A tryptophan on a strand, flanked by helices, marks the site this 63-residue minibinder addresses on a ketosteroid isomerase from Bacteroidota. Every structure here is predicted, and every verdict on binding comes from scoring those models, not from measurement.

Target sequence: MKSNIETIKELYQDFSKGDTNAIKEKFAPDIEWIQMKGFPNGGHHIGFDAILKNVFQNFGDNWTSWAATIDEYVDAGESVFAIGRYKGTYAKTGKSMTSDFAHRYVLKNGKITKFTQYTDTKLVAEVME

Starting binder: MKTMEELRKEFERLMEKYAELGGEGNMQYFMAVLYAYYAKTPEELEKAIEKIRKAIEVAEAAQ

Predicted complex (target, then binder):
């Protein structure tokens, strides 16, 4: 059986390659996806369709580039943390930023049930002026 | 007027080009794949193509 940390490492590879079916298969049907308060798409998003529409599409539409680089994974049992950095260029202003993040994933029976983003929202907001 | 088949071939060529420029890992790559996956009409697929062309322009400018 695949470990939770292996599942999360694969998840980032799936995002990198655009493997939507592999991503959806890792999500619980009622996955709760929490973007940090103060982030442009801040709030709670439930299920893949809401996440796609309100989170992923927001990045695709409003940024000319947006990527996450993972520096470290931390195995915390039923949770896995991915520690890394965002790099993005905001389309309207052309300004670029980097911001550190922690992503927390909660897994049950090999499926992701909850995602929480922790990041420096000031650095992101400054490029949107 | 291009067909869905012609547009999907063009889309795949552009995605290969974007990947060669280091585009894998960007949300723009991920979203282009999704737009093309859900496209039902030539007009919808042309939107995916436009997105990836813009991403290629950005990647080329960063070279």
């Amino acid at each position: 059986m695949k470990s939770n940390i292996e599942t999360i490492k694969e998840l980032y590879q799936d995002f990198s390659k655009g493997d939507t079916n592999a991503i959806k298969e890792k999500f619980a049907p009622d996955i709760e996806w929490i973007q940090m308060k103060g982030f442009p798409n801040g709030g709670h998003h439930i299920g893949f369709d809401a996440i796609l529409k309100n989170v992923f599409q927001n990045f695709g539409d409003n940024w000319t580039s947006w990527a996450a680089t993972i520096d470290e994974y931390v195995d915390a049992g039923e949770s896995v943390f991915a520690i890394g950095r965002y790099k993005g260029t905001y389309a309207k202003t052309g300004k670029s930023m980097t911001s550190d993040f922690a992503h927390r994933y909660v897994l049950k029976n090999g499926k992701i049930t909850k995602f929480t983003q922790y990041t420096d929202t000031k650095l992101v907001a400054e490029v949107m002026e | 007027m291009k067909t869905m088949e012609e547009l999907r071939k063009e889309f795949e060529r552009l995605m290969e080009k974007y990947a060669e420029l280091g585009g894998e890992g960007n949300m723009q790559y991920f979203m282009a794949v999704l737009y093309a996956y859900y496209a039902k009409t030539p007009e919808e697929l042309e939107k995916a193509i436009e997105k990836i062309r813009k991403a290629i322009e950005v990647a080329e400018a960063a070279q």

The binder's second helix supplies most of the starting contacts. Its M27 and Q28 hydrogen-bond to the backbone of that tryptophan, target W66, while its F30 and M31 lie against target F56 and nearby residues. All mutations are in the binder, and each mutant is compared with the reference, the best design so far.

## G25E/N26H/Y29F

What happens when G25E/N26H/Y29F alters two loop residues and one early in the second helix? The mutant is predicted to be damaging. Binder G25 had hydrogen-bonded through its backbone to target S16, N26 had grazed the target strand, and Y29 had rested on target K17. The binder can no longer be placed reliably, and no single mutation can be blamed.

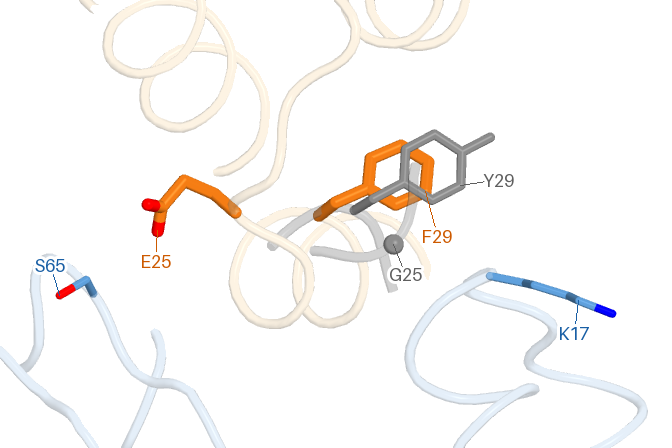
G25E and Y29F with target K17 and S65, the old binder overlaid on the new pose; old side chains are gray, new ones orange and target residues blue. In every panel, a dashed line is a polar contact in that particular model; the description keeps to bonds found in a majority of the models.

## E24H/Y29M/Y35N

How does E24H/Y29M/Y35N fare? It is inferior by the score. Binder E24 had only brushed the target, whereas Y29 lay on target K17 and Y35 hydrogen-bonded to target Q57 and D61. Asparagine may be too short to reach those partners, but no trustworthy pose emerges to check this.

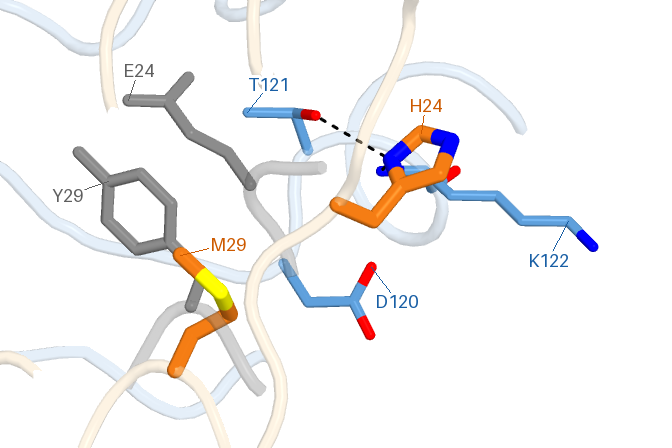
E24H and Y29M with target D120, T121 and K122, the old binder overlaid on the new pose.

## N26L/L34V/Y35R

And N26L/L34V/Y35R? This combination is predicted to be damaging. Binder L34 had lain against target T20 and L52, next to the hydrogen bonds of binder Y35. Valine has less reach and arginine is more flexible than tyrosine, but with the new placement uncertain, any of the three mutations could be responsible.

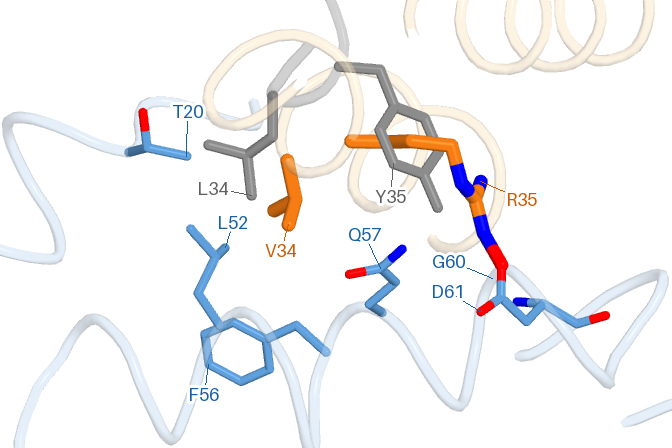
L34V and Y35R with target T20, L52, Q57 and D61.

## N26Y

What does N26Y do by itself? The score rates it inferior. Binder N26 only skims target S65, W66 and A67, yet with tyrosine there the model finds no convincing arrangement. A light contact evidently need not mean that a position is free to vary.

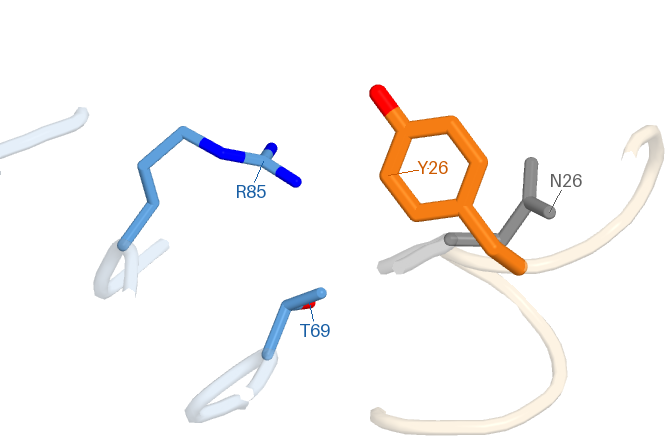
N26Y with target T69 and R85, the old binder overlaid on the new pose.

## Q28L

What if Q28L trades an amide for a hydrocarbon? The swap is predicted to be damaging. Binder Q28 had hydrogen-bonded to the backbone of target F59, W63 and W66. Leucine's side chain cannot do this, which may explain why the mutant has no dependable pose.

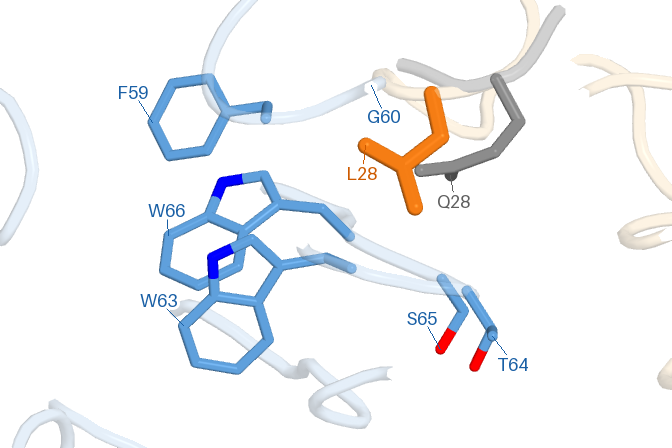
Q28L with target F59, W63 and W66.

## Y37L

How does Y37L, farther along the helix, compare? It is superior by the score and becomes the reference. The tyrosine had scarcely reached target N21, the leucine makes no lasting contact, and binder V33 eases away from target G18. These contacts do not explain the gain.

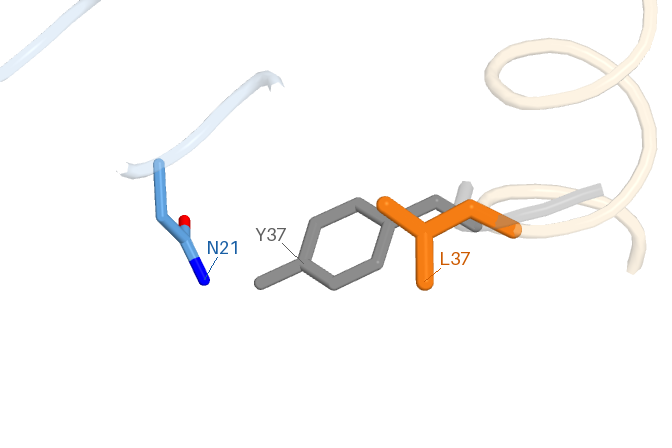
Y37L with target N21.

## K54R

With L37 in place, what does K54R do in the third helix? It is predicted to be tolerated, scoring about the same, and is not kept. Both side chains are positive, and neither steadily touches the target. Binder V33 settles back onto target G18 without evident benefit.

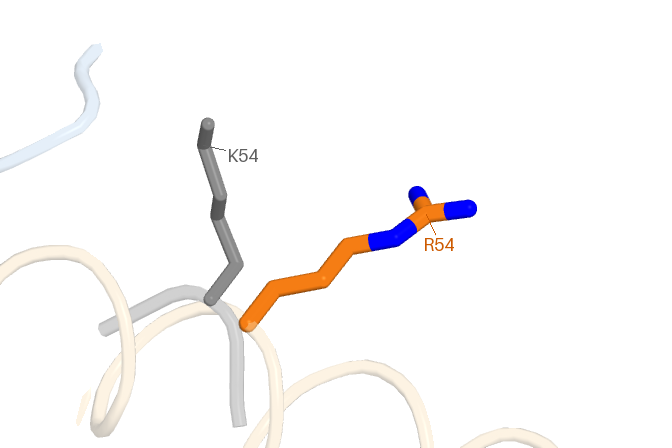
K54R, with no target residue near enough to draw.

## E24A/N26W/Y35Q

What follows from E24A/N26W/Y35Q? The mutant is far inferior by the score. In the reference, binder E24 and N26 touch the target lightly and Y35 hydrogen-bonds to target D61; afterwards, no reliable pose is found. Added loop bulk and the missing tyrosine are both plausible causes.

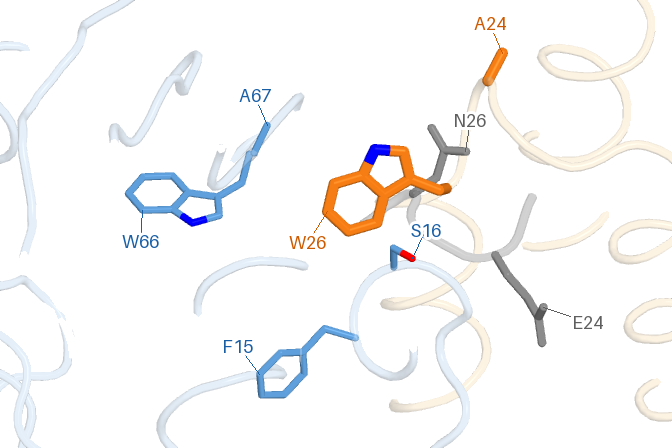
N26W and E24A with target F15, S16, W66 and A67, the old binder overlaid on the new pose.

## V33Y/L34T/V58H

What about V33Y/L34T/V58H, spread over two helices? It is predicted to be highly advantageous, and all three mutations join L37 in the reference. Binder Y33 rests on target G18, which valine had only grazed; glycine's lack of a side chain may leave room for the ring. Binder T34 still lies against target T20 and L52 but adds a hydrogen bond to T20, pairing one small polar residue with another. Binder H58 meets target T64, as valine did.

Elsewhere, binder Y29 gains contact with target S16, and binder Y35 leans on and hydrogen-bonds to target Q57, while binder G25 loses one bond to target S16. Because the mutations arrive together, none can claim the credit alone.

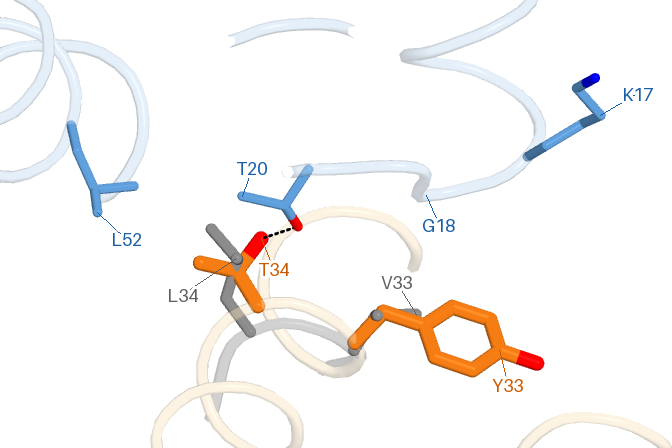
L34T and V33Y with target K17, G18, T20 and L52.

## Q28L on the new reference

How does Q28L behave in this setting? It is again inferior by the score. This time the binder holds a pose, with L28 against target T64, but the bonds to the backbone of target F59, W63 and W66 are gone. Added hydrogen bonds from binder G25 and N26 to target S16 and S65, respectively, apparently do not compensate.

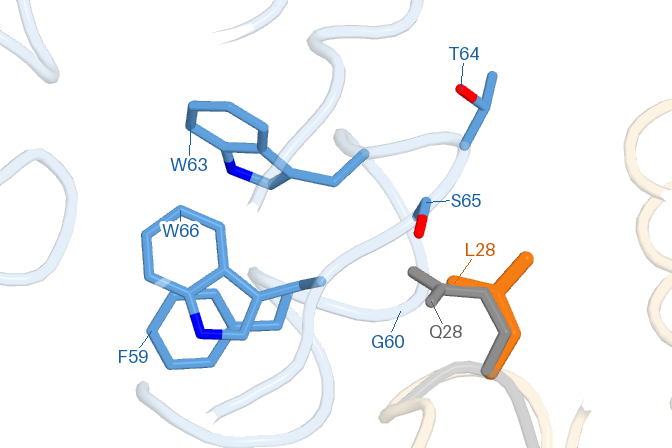
Q28L with target F59, W63, T64 and W66.

## N26W

What does N26W do alone? It is predicted to be severely damaging. Where asparagine hardly touched, tryptophan lies against target F15, S16, A67 and A68 and hydrogen-bonds to the backbone of target W66 and A68. Binder E24 even gains a salt bridge to target K87, though binder G25 loses its backbone bond to target S16. The ring may strain the loop, but the contacts alone do not explain so large a drop.

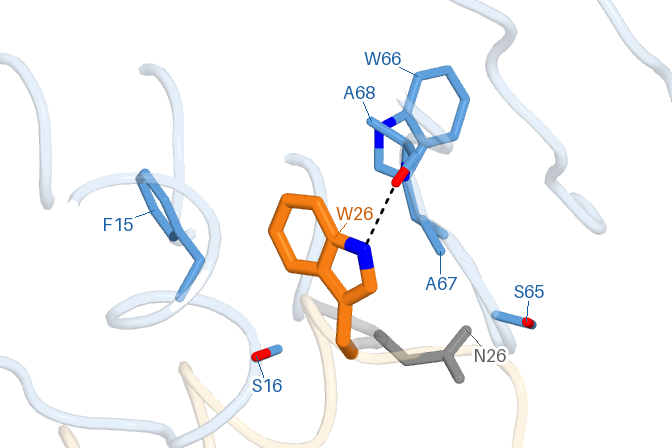
N26W with target F15, S16, W66, A67 and A68.

## E24A

What if E24A removes a negative charge from the loop? The change is predicted to be neutral, so the reference stands. Glutamate had brushed target S16, and alanine brushes target F15 and S16. Binder M27 and Y29 gain contacts with target F15 and G18, respectively, while binder Y38 leaves target L52. The bond from binder G25 to target S16 also disappears, suggesting that it is dispensable here.

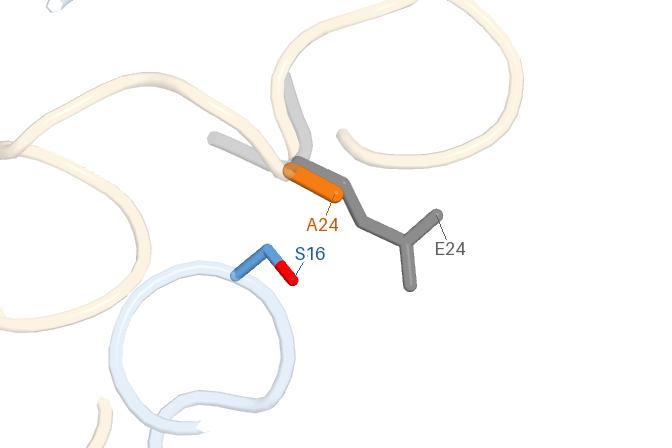
E24A with target S16.

## M27P

How does M27P fare at the start of the second helix? By the score, it is far inferior. Binder M27 had nestled against target F56, F59 and W66 and shared a backbone hydrogen bond with that tryptophan. Proline lacks both methionine's reach and a backbone NH, and either could explain why no credible pose remains.

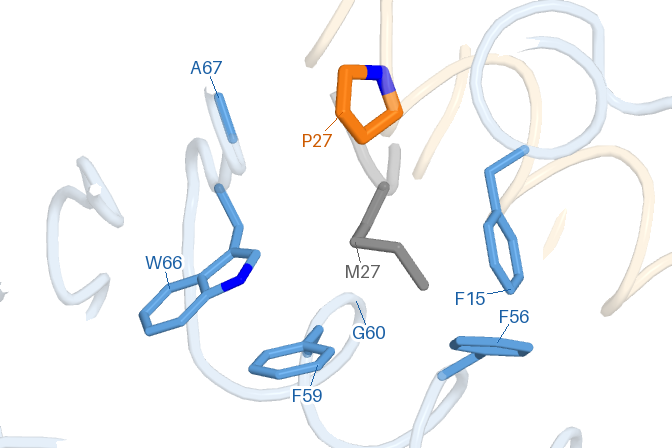
M27P with target F56, F59 and W66.

## T34Y

What happens when T34Y puts the hydroxyl on a large ring? The result is predicted to be damaging. Tyrosine still meets target T20 and L52 but loses the hydrogen bond to T20, and binder L37 and Y38 lose their respective contacts with those two residues. Binder F30 gains target L52, and binder H58 bonds to target S65. Despite these gains, the spot seems to suit a smaller side chain.

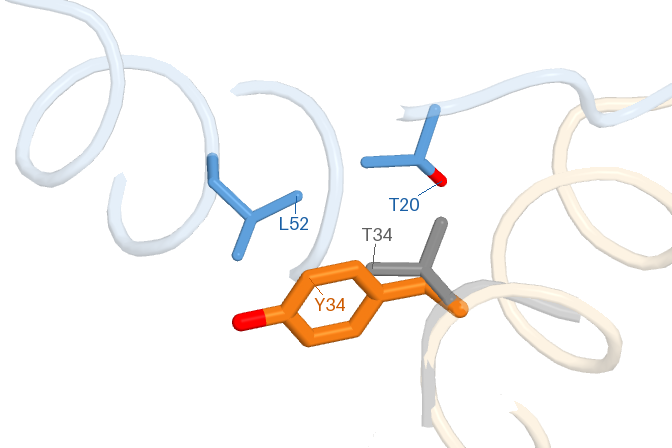
T34Y with target T20 and L52.

## E24A/Q28L/Y35Q

Where does E24A/Q28L/Y35Q land? It scores as inferior to the reference. Binder L28 touches target G60, T64 and S65 without glutamine's hydrogen bonds, and binder Q35 loses tyrosine's hold on target Q57 and D61. Binder N26 engages target S65 and W66 more closely, while binder G25 loses its bond to target S16. Since E24A alone is neutral and Q28L alone is damaging, Q28L probably contributes; the share of Y35Q is unknown.

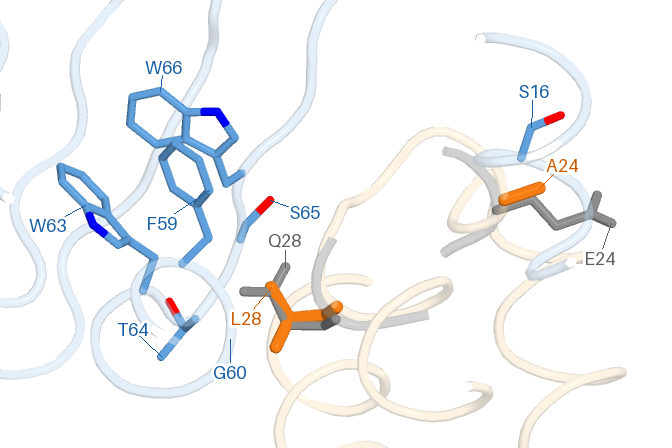
Q28L and E24A with target S16, G60, T64 and S65.

## N26F

What does N26F bring to the loop? It is predicted to be strongly damaging. Asparagine's light touch on target S65, W66 and A67 gives way to a complex that cannot be modelled with confidence. Together with tyrosine and tryptophan, phenylalanine suggests that large rings fit poorly here.

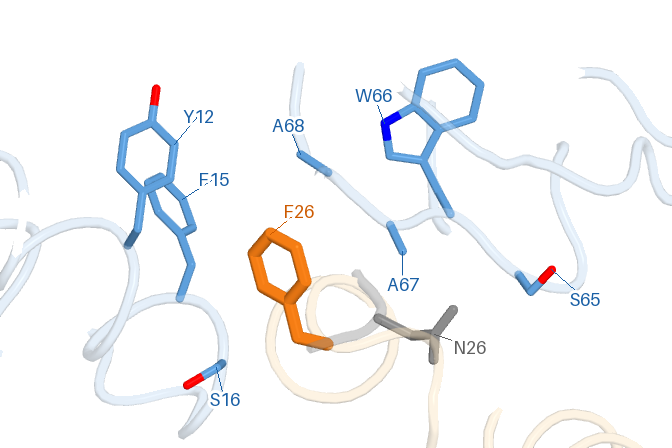
N26F with target F15, S16, S65, W66 and A67.

## N26H

And histidine, in N26H? It is predicted to be tolerated, about level with the reference, and is not carried forward. Where asparagine only skimmed the strand, binder H26 hydrogen-bonds to target S65 and rests on target A67, and binder G25 regains a bond to target S16. A compact, polar ring seems able to stand in for asparagine.

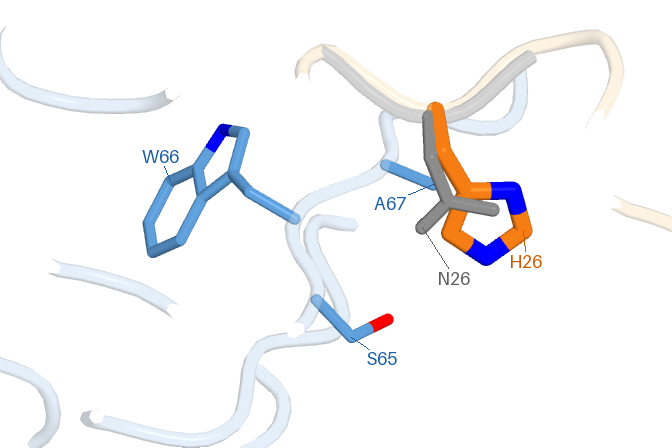
N26H with target S65, W66 and A67.

## What this target wants

The best design carries V33Y/L34T/Y37L/V58H. It is far superior to the start by the score, with a confidently predicted interface.

Final binder: MKTMEELRKEFERLMEKYAELGGEGNMQYFMAYTYALYAKTPEELEKAIEKIRKAIEHAEAAQ

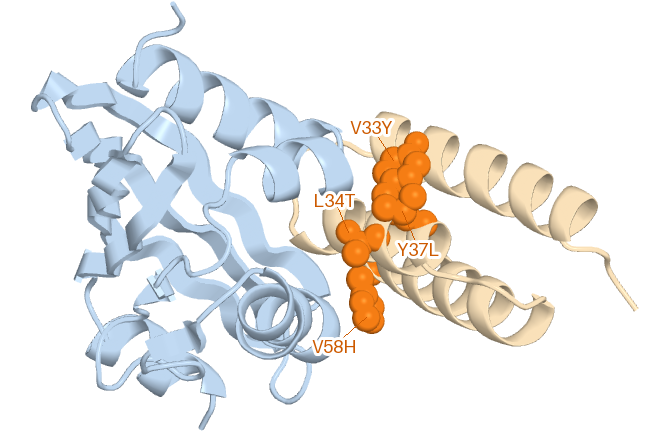
The final complex, with the target pale blue, the binder pale orange and side chains that differ from the start as orange spheres.

The predictions favor an interface carried by the binder's second helix. Its M27, F30 and M31 supply hydrophobic side chains around target F56, though F30 and M31 are never varied, and its Q28 supplies an amide for the backbone of target F59, W63 and W66. Around this core, they favor a combination of binder Y33 over target G18, a small, hydrogen-bonding T34 beside target T20, and H58 on target T64, along with leucine over tyrosine at binder position 37. Binder Y35 bonds to target Q57 and D61, and binder K51 forms a salt bridge with that aspartate, although neither is tested alone.

The predictions also favor a modest polar residue, asparagine or histidine, at binder position 26. They argue against larger rings there, even one that adds contacts, and against proline at 27, leucine at 28 and tyrosine at 34.